Designing a minibinder against a Streptomyces DUF6303 family protein

Target: MATKFKAQVSRSTVTGCWRLYVVLFGVPASQWPECDLNPGPEVPSVQARSRALNALGYVFTDGAEWQWAEACSLPDDLDSPVCLFATAEVQEATG

Starting binder: SRFIFFRLSLEFLEKLSPDELDSLAKELEEIAEEAKEDGNEDFARIISILISLIPFVIKENKDR

Folding the sequences together gives this model.
């Protein structure tokens, strides 16, 4: 049985670029598999996300789909800007 | 309690250390599992969103 991980996409508030990374809790974030996606405001296409994931050596688990979520950037302020991100369940690609 | 976690924002999570965030993610996973077993699917879904927010916070803190 292969180990399952979460892959996540979000837009950096520093660079404005969309990025995809594989979450490794307990490991410094600089070591998480990661790559940049498109630099614009547009949400990366499903195909772009899939290609990036595969390039990092990961595949979706059976039935996995991207799950989108949002959060307010400030507590208890529904007028604050939202942060948008997506998560999908993945596993290492087997040779 | 649970409503406090539901109202959590990036500001609160940004104050936690990486070890605290990792511990929080593990606790939230247990809470979500218990909610699913109790048939409380809406609560479990909310907790899953909070779990997914933690990696975003960790990545943003790294960039700053």
């Amino acid at each position: 049985m292969a180990t399952k991980f979460k892959a996540q996409v979000s837009r950096s508030t520093v660079t404005g670029c969309w990025r995809l990374y594989v979450v490794l809790f307990g490991v410094p974030a600089s070591q998480w598999p990661e790559c940049d996606l498109n630099p614009g405001p547009e949400v990366p296409s499903v195909q772009a996300r899939s290609r990036a994931l595969n390039a990092l050596g990961y595949v979706f688990t059976d039935g996995a789909e991207w799950q989108w979520a949002e959060a307010c950037s400030l507590p208890d302020d529904l007028d604050s800007p939202v942060c948008l991100f997506a998560t999908a369940e993945v596993q290492e690609a087997t040779g | 309690s649970r409503f406090i976690f539901f109202r959590l924002s990036l500001e609160f999570l940004e104050k936690l250390s990486p070890d605290e965030l990792d511990s929080l993610a593990k606790e939230l996973e247990e809470i979500a599992e218990e909610a699913k077993e109790d048939g409380n699917e809406d609560f479990a879904r909310i907790i899953s969103i909070l779990i997914s927010l933690i990696p975003f916070v960790i990545k943003e803190n790294k960039d700053r």

Every structure and binding outcome here comes from prediction, and none from measurement.

1. Problem: The incumbent, our best design so far, is the starting binder. Its Ser52, in helix 3, rests on the target's Phe85 and makes a backbone hydrogen bond with the target's Gln8. In which direction does S52N push predicted binding? Solution: Steeply downward, so the incumbent stays. The mutant has no reliable pose on the target, which leaves no contacts to explain the drop.

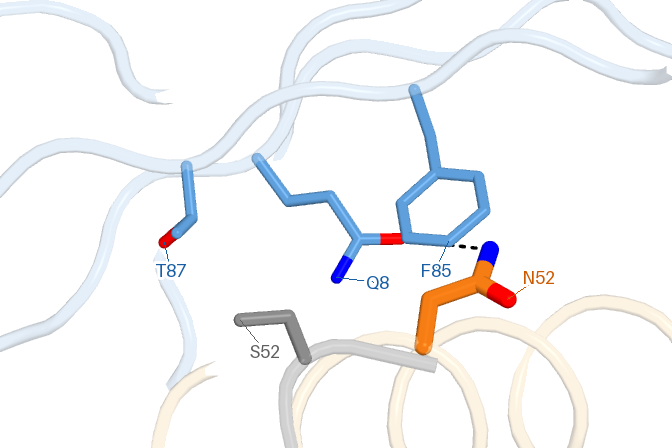
S52N beside the target's Gln8, Phe85 and Thr87, with the old side chain gray, the new one orange and target residues blue. Here and below, any dashes link polar atoms that lie close in one sampled model; a bond that most other predictions lack is treated as absent in the text.

2. Problem: The binder's loop residue Ser9 touches the target's Pro75, and its Leu53, in helix 3, lies against the target's Ala71 and Phe85. If we ordered S9M+L53W, should we expect better or worse binding than the incumbent's? Solution: Worse, and the mutant is dropped. Trp53 keeps the same partners, but Met9 finds no lasting one, and the binder's Ile49 leaves the target's Ala69. The bulky indole may displace its neighbors, though either substitution could be responsible.

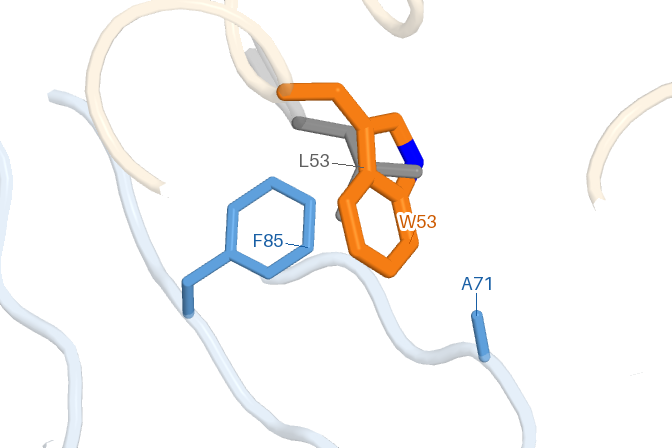
L53W with the target's Ala71 and Phe85.

3. Problem: Along with Ser9 and Leu53, consider the binder's Ile49, which meets the target's Ala69. Determine whether predicted binding rises after S9L+I49V+L53Q. Solution: No, it falls, and the incumbent stands. Leu9 has no stable contact, the shorter Val49 only grazes Ala69, and Gln53 keeps the target's Phe85 but loses its Ala71. Thinner nonpolar packing on these target strands is a plausible cause.

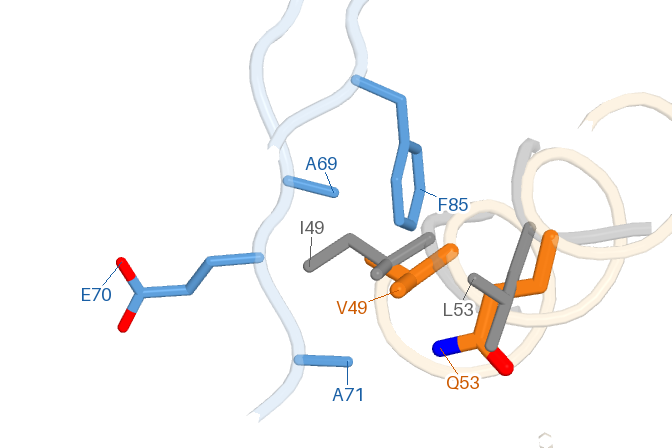
L53Q and I49V with the target's Ala69, Glu70, Ala71 and Phe85.

4. Problem: The binder's Asp22, in helix 2, brushes the target's Phe25 and Gly26, and its Ser52 sits by Gln8 and Phe85. Its Lys59 lies on the target's Tyr21 and Trp32, bonds to the Ala29 backbone and forms a salt bridge with Glu34. Does D22I+S52I+K59D leave predicted binding unchanged? Solution: No, it goes down, and nothing is kept. Ile22 settles on Phe25 and Ile52 adds the target's Thr87. Asp59 pairs with the target's Arg19, but loses Trp32 and brings negative charge near Glu34, which may outweigh those gains.

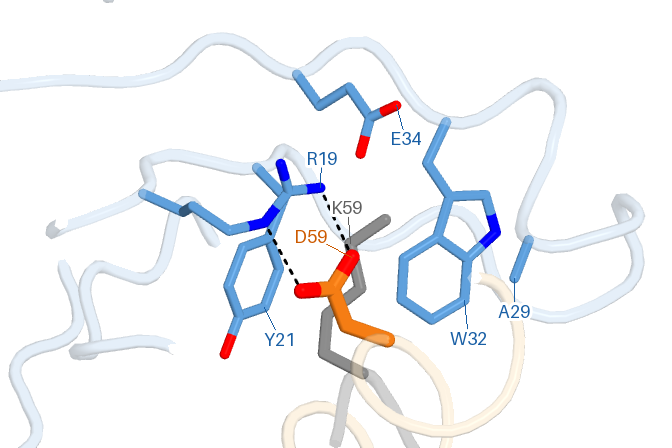
K59D with the target's Arg19, Tyr21, Ala29, Trp32 and Glu34.

5. Problem: The binder's Leu10, in helix 1, touches the target's Ser73 and Cys83, while its Lys59 spans Tyr21, Trp32, Ala29 and Glu34. Would L10M+K59M hurt the predicted grip? Solution: No, it would improve it, and this mutant becomes the incumbent. Met10 keeps both partners, and Met59 lies against the target's Arg19, Tyr21, Trp32 and Glu34. The salt bridge is evidently dispensable. A long, uncharged chain probably suits the two aromatic rings, although Met10 may share the credit.

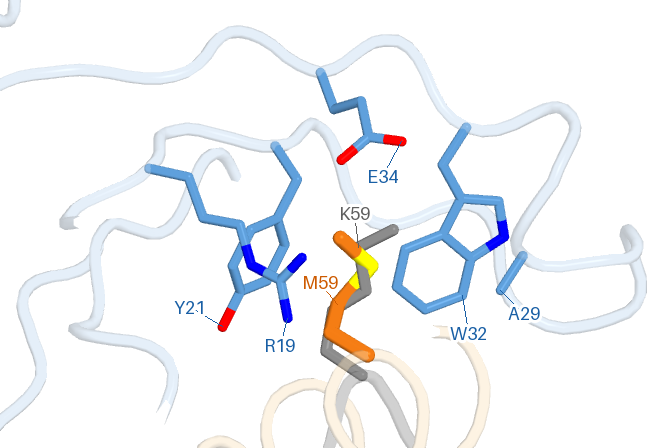
K59M with the target's Arg19, Tyr21, Ala29, Trp32 and Glu34.

6. Problem: The binder's Ile58, in helix 3, leans on the target's Trp32. Is I58T a predicted improvement over the incumbent? Solution: No, it is a step backward, so Ile58 stays. Thr58 still reaches Trp32, so the loss of a partner is not the explanation. Threonine offers the ring less nonpolar surface and is less favorable in a helix, and either could matter.

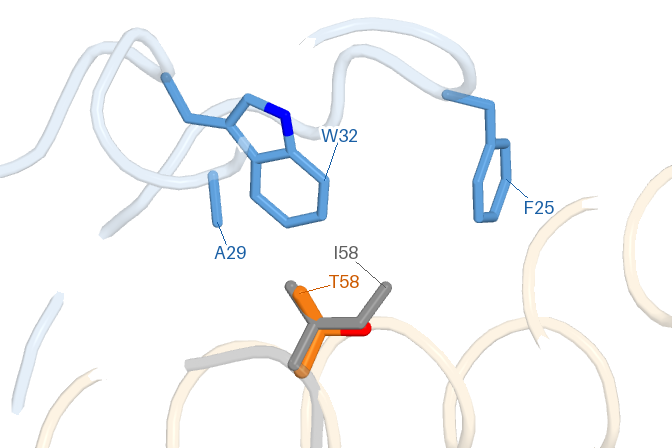
I58T with the target's Phe25, Ala29 and Trp32.

7. Problem: Late in helix 3, the binder's Lys62 touches the target's Ala29 and pairs with its Glu34, but also sits near its positive Arg19. Which way does K62L push predicted binding? Solution: Nowhere much, and the incumbent holds. Leu62 rests on the target's Ala29 and Ser30. An attraction and a repulsion disappear together, and perhaps they roughly cancel.

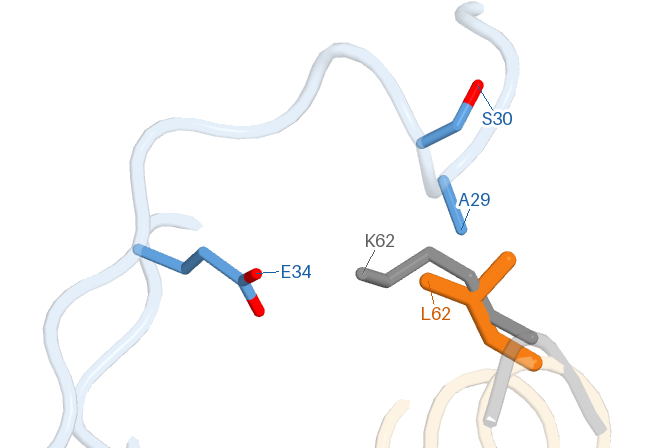
K62L with the target's Ala29, Ser30 and Glu34.

8. Problem: The binder's Pro55, in helix 3, nestles against the target's Val23, Phe25 and Trp32. Suppose we order P55F: is it predicted to bind better or worse than the incumbent? Solution: Neither, it is about the same, and Pro55 remains. Phe55 keeps Val23 and Phe25 and reaches the target's Lys6 and Gln8, but gives up Trp32. The large ring seems to trade one part of the patch for another.

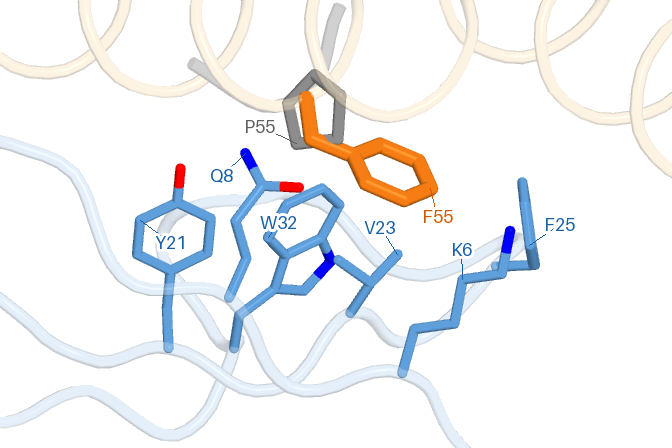
P55F with the target's Lys6, Gln8, Val23, Phe25 and Trp32.

9. Problem: The binder's Ala25 touches the target's Phe25, and its Lys62 meets Ala29 and Glu34. Its Asp63 bonds to the target's Ser12, touches Val14 and forms a salt bridge with Arg19. Determine whether computed binding rises after A25L+K62A+D63S. Solution: No, it falls sharply, and the mutant is discarded. Leu25 stays on Phe25, Ala62 loses its hold, and Ser63 keeps Val14 but offers Arg19 only a hydrogen bond. Removing both salt bridges may loosen the end of helix 3. Leu25 may also crowd the binder's Asp22 and Ile54, which both leave Phe25.

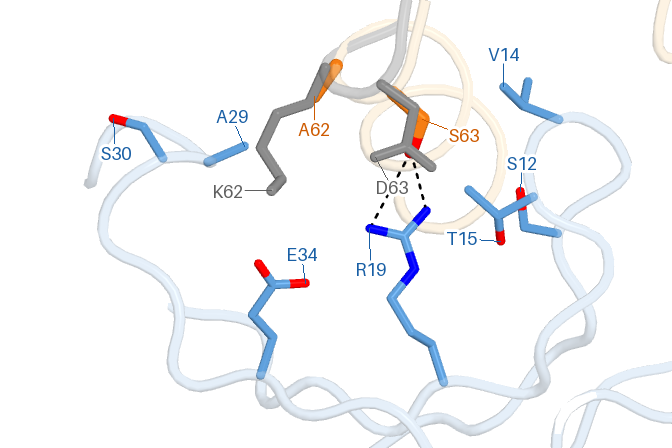
D63S and K62A with the target's Ser12, Val14, Arg19, Ala29 and Glu34.

10. Problem: In helix 3, the binder's Ser48 has no regular partner, while its Glu60 hydrogen-bonds to the target's Ser12 and Thr13. Does S48D+E60Q leave predicted binding unchanged? Solution: No, it goes up, giving us a new incumbent. Asp48 also lacks a partner, but Gln60 bonds to Thr13 and the backbone of the target's Arg11. The binder's Met10 gains the target's Ala71 and Cys72. An amide can donate hydrogen bonds as well as accept them, which may help here, though neither substitution is tested alone.

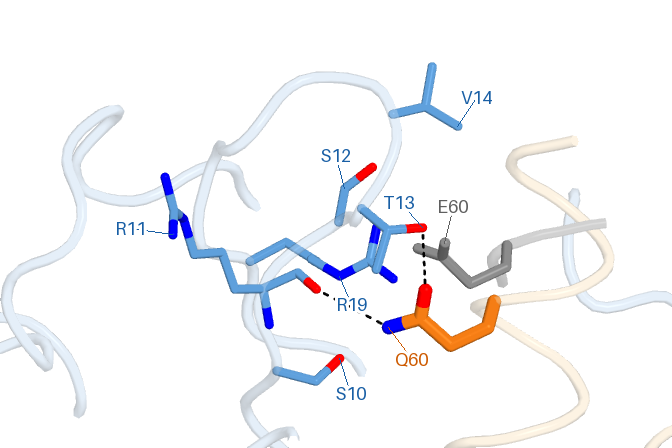
E60Q with the target's Arg11, Ser12, Thr13 and Arg19.

11. Problem: The binder's Ile51 and Ile54 both touch the target's Phe25, and its Leu53 touches the target's Phe85. Would I51M+L53F+I54L weaken the modelled grip? Solution: Yes, it would, so we keep the incumbent. Met51 hardly reaches Phe25, Leu54 stays on it, and Phe53 adds the target's Ala69. Meanwhile the binder's Met10 loses the target's Cys72 and Ser73. All three substitutions are nonpolar, which suggests that shape matters too.

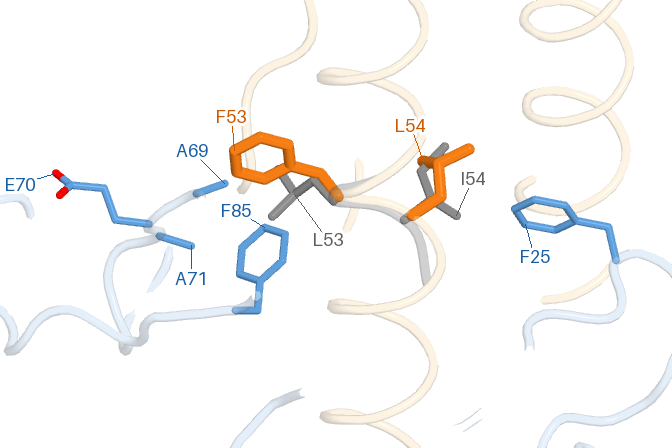
L53F and I54L with the target's Phe25, Ala69 and Phe85.

12. Problem: The binder's Phe5 lies on the target's Glu70, its Glu11 skims Cys72, Ser73 and Pro75, and its Pro55 meets the target's Gln8, Val23, Phe25 and Trp32. Is F5Y+E11Q+P55H expected to improve on the incumbent? Solution: No, it is a step back and is set aside. Tyr5 loses its contact, Gln11 stays marginal, and His55 retains only Val23 and Trp32. The binder's Ala25 and Ile54 also leave Phe25, so poorer coverage of that ring may contribute.

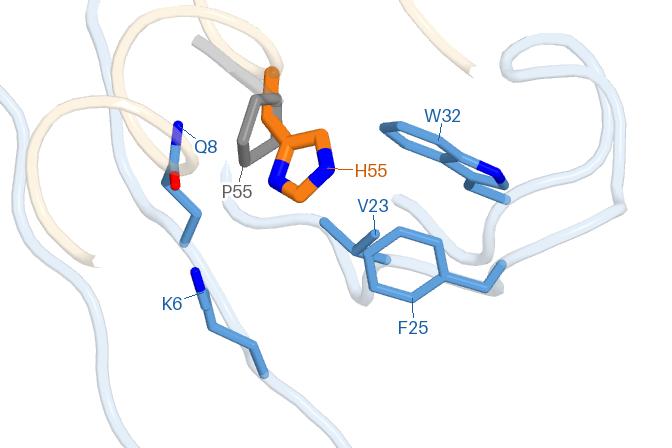
P55H with the target's Gln8, Val23, Phe25 and Trp32.

13. Problem: The binder's Ile54 sits against the target's Phe25. In which direction does I54W move predicted binding? Solution: Far downward, and Ile54 is retained. Trp54 still touches Phe25, but the binder shifts, and its Met10 loses the target's Ala71, Cys72 and Ser73. The indole is probably too large to fit without pulling the other side of the interface away.

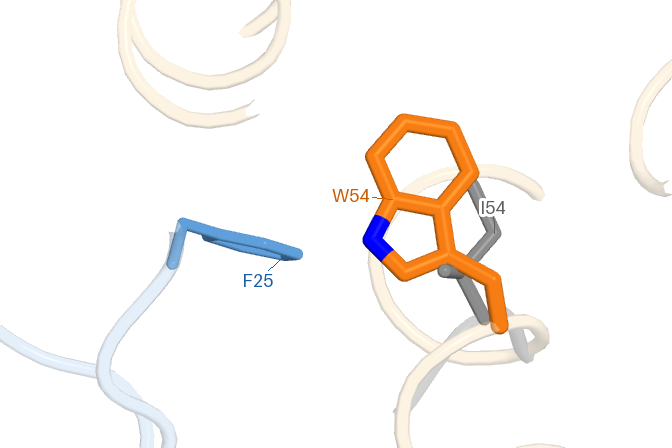
I54W with the target's Phe25.

14. Problem: In helix 2, the binder's Ala25 contacts the target's Phe25, and its Glu29 just grazes that ring. Before ordering A25K+E29Y, should we expect better or worse binding than the incumbent's? Solution: Much worse, so the incumbent survives. Lys25 still meets Phe25, Tyr29 finds no partner, and the binder's Pro55 loses the ring. Both mutants that enlarge Ala25 fare very badly, hinting at limited room, though each has other substitutions.

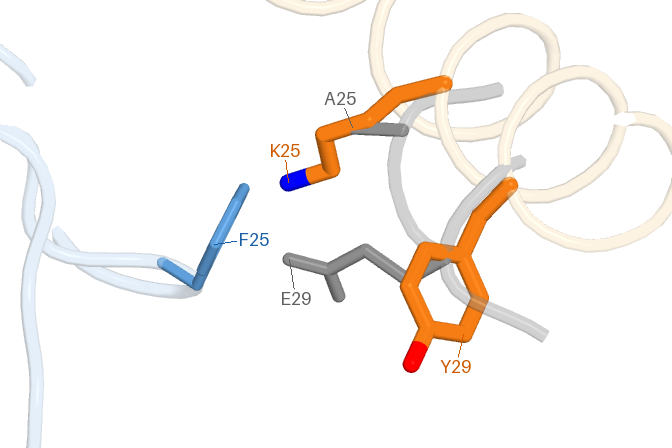
A25K and E29Y with the target's Phe25.

15. Problem: The binder's Ser52 touches the target's Thr87, and its Pro55 meets Gln8, Val23, Phe25 and Trp32. Its Phe56 covers the target's Ser10, Ala71, Cys83 and Phe85. Both Ser52 and Phe56 make backbone hydrogen bonds with Gln8. Determine whether predicted binding rises after S52N+P55I+F56L. Solution: Yes, it rises, and the mutant takes over as incumbent. Asn52 bonds to the target's Lys6, which also gains Ile55 and a salt bridge from the binder's Asp48. Ile55 keeps proline's partners, while Leu56 retains Gln8 and Phe85. Replacing proline may steady the helix, but cannot be credited separately. S52N alone was strongly disfavored in the starting binder, so its effect appears to depend on its surroundings.

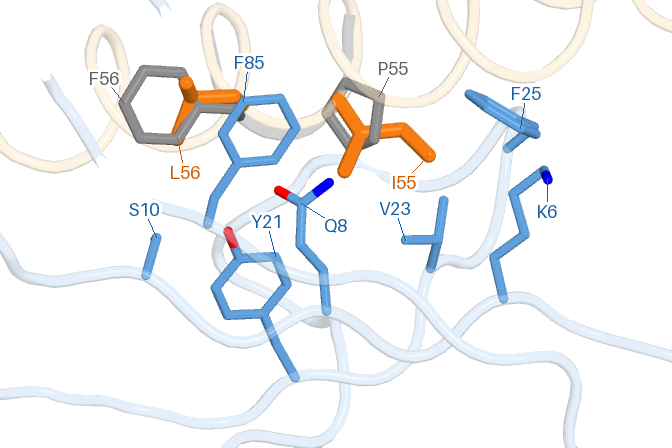
P55I and F56L with the target's Lys6, Gln8, Val23, Phe25 and Phe85.

16. Problem: The binder's loop residue Leu8 touches the target's Ala71 and pairs backbone to backbone with Glu70 and Cys72. Its Glu29 rests on the target's Phe25, and its Arg64 brushes Val14. Does L8E+E29P+R64N leave computed binding unchanged? Solution: No, it goes down, and the incumbent stays. Glu8 and Pro29 have no lasting contacts, and Asn64 remains marginal. The binder's Arg7 loses its salt bridge to Glu70, and its Met10 loses a backbone bond to Cys72. The loop seems to peel off the target strand, and proline may also disturb helix 2.

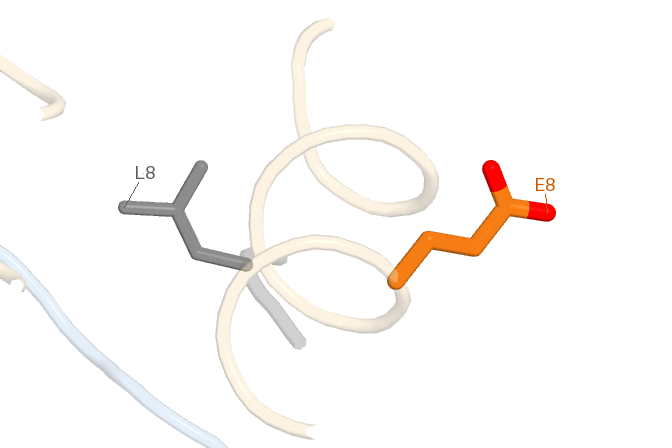
L8E, with the old binder laid onto the new pose and no target residue near enough to draw.

17. Problem: The binder's Asp22 hydrogen-bonds to the backbone of the target's Gly26. Would D22E hurt the predicted grip? Solution: No, binding should hold about steady, and Asp22 stays. The longer Glu22 makes no consistent contact, so this particular bond appears to contribute little.

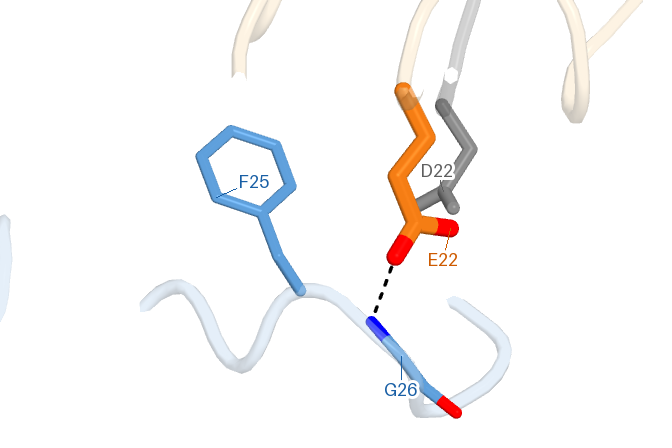
D22E with the target's Phe25 and Gly26.

18. Problem: The binder's Glu11 skims the target's Cys72, Ser73 and Pro75. Its Ile55 contacts the target's Lys6, Gln8, Val23, Phe25 and Trp32, and its Leu56 meets Gln8 and Phe85. Is E11I+I55D+L56R a predicted improvement over the incumbent? Solution: No, it is a large step backward and is rejected. Ile11 settles on Pro75, Asp55 pairs with Lys6, and Arg56 adds the target's Ser10, Arg11 and Cys83. Yet Asp55 abandons both aromatic rings, and the binder's Arg7 and Leu8 lose Glu70. Placing two charges on a largely nonpolar surface probably costs more than the new bonds repay.

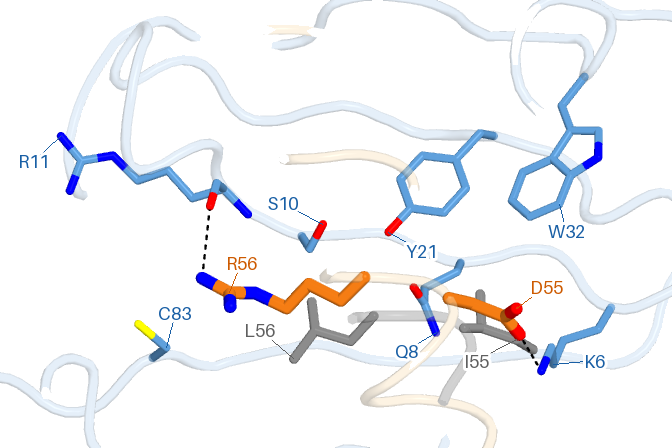
L56R and I55D with the target's Lys6, Gln8, Ser10, Arg11, Trp32 and Cys83.

19. Problem: The binder's Lys26, in helix 2, only brushes the target's Phe25 and Gly26. In which direction does K26D push predicted binding? Solution: Upward, and the mutant becomes the incumbent. Asp26 hydrogen-bonds to the Gly26 backbone, although the binder's Ala25 and Ile55 lose Phe25. A carboxylate can accept a bond from a backbone amide, as lysine cannot. That may help, but Asp22's similar bond seemed to matter little, so the explanation is tentative.

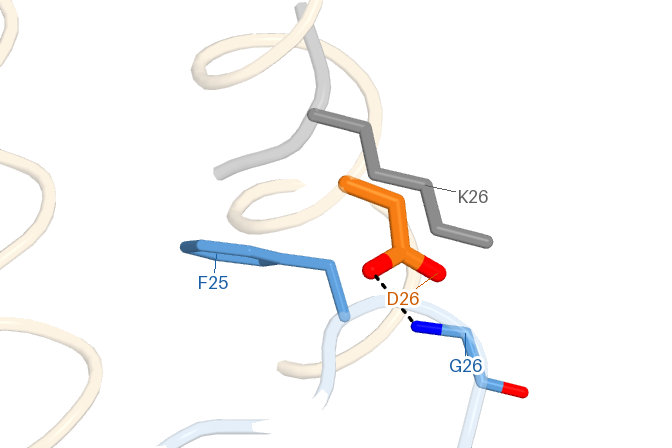
K26D with the target's Phe25 and Gly26.

The best design carries L10M+K26D+S48D+S52N+P55I+F56L+K59M+E60Q. It has a confidently modelled interface and is predicted to bind far better than the starting binder.

Final binder: SRFIFFRLSMEFLEKLSPDELDSLADELEEIAEEAKEDGNEDFARIIDILINLIILVIMQNKDR

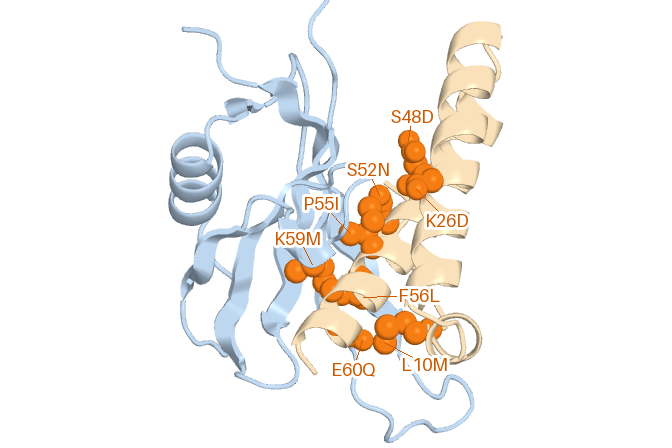
The final complex, with the target pale blue, the binder pale orange and side chains that differ from the start as orange spheres.

What does this target want from a binder? The predictions favor a helix 3 with medium-sized nonpolar side chains: Ile51 on the target's Phe25, Ile55 on its Val23 and Trp32, Leu56 on its Phe85, and Ile58 and Met59 around Trp32 and nearby Tyr21. Polar partners border this core. The binder's Asp48 and Asn52 engage the target's Lys6, its Asp63 engages Ser12 and Arg19, and its Asp26 reaches the Gly26 backbone. Binder position 62 accepts lysine or leucine.

The predictions also favor keeping the binder's Arg7, Leu8 and Met10 along the target's Glu70 to Cys72, held by backbone bonds, nonpolar packing and a salt bridge. They disfavor tryptophan at binder position 54 and threonine at 58. On the less direct evidence of combined substitutions, they also disfavor enlarging the binder's Ala25, replacing its Leu53, and adding charge at its positions 8, 55 and 56 or an acid at 59.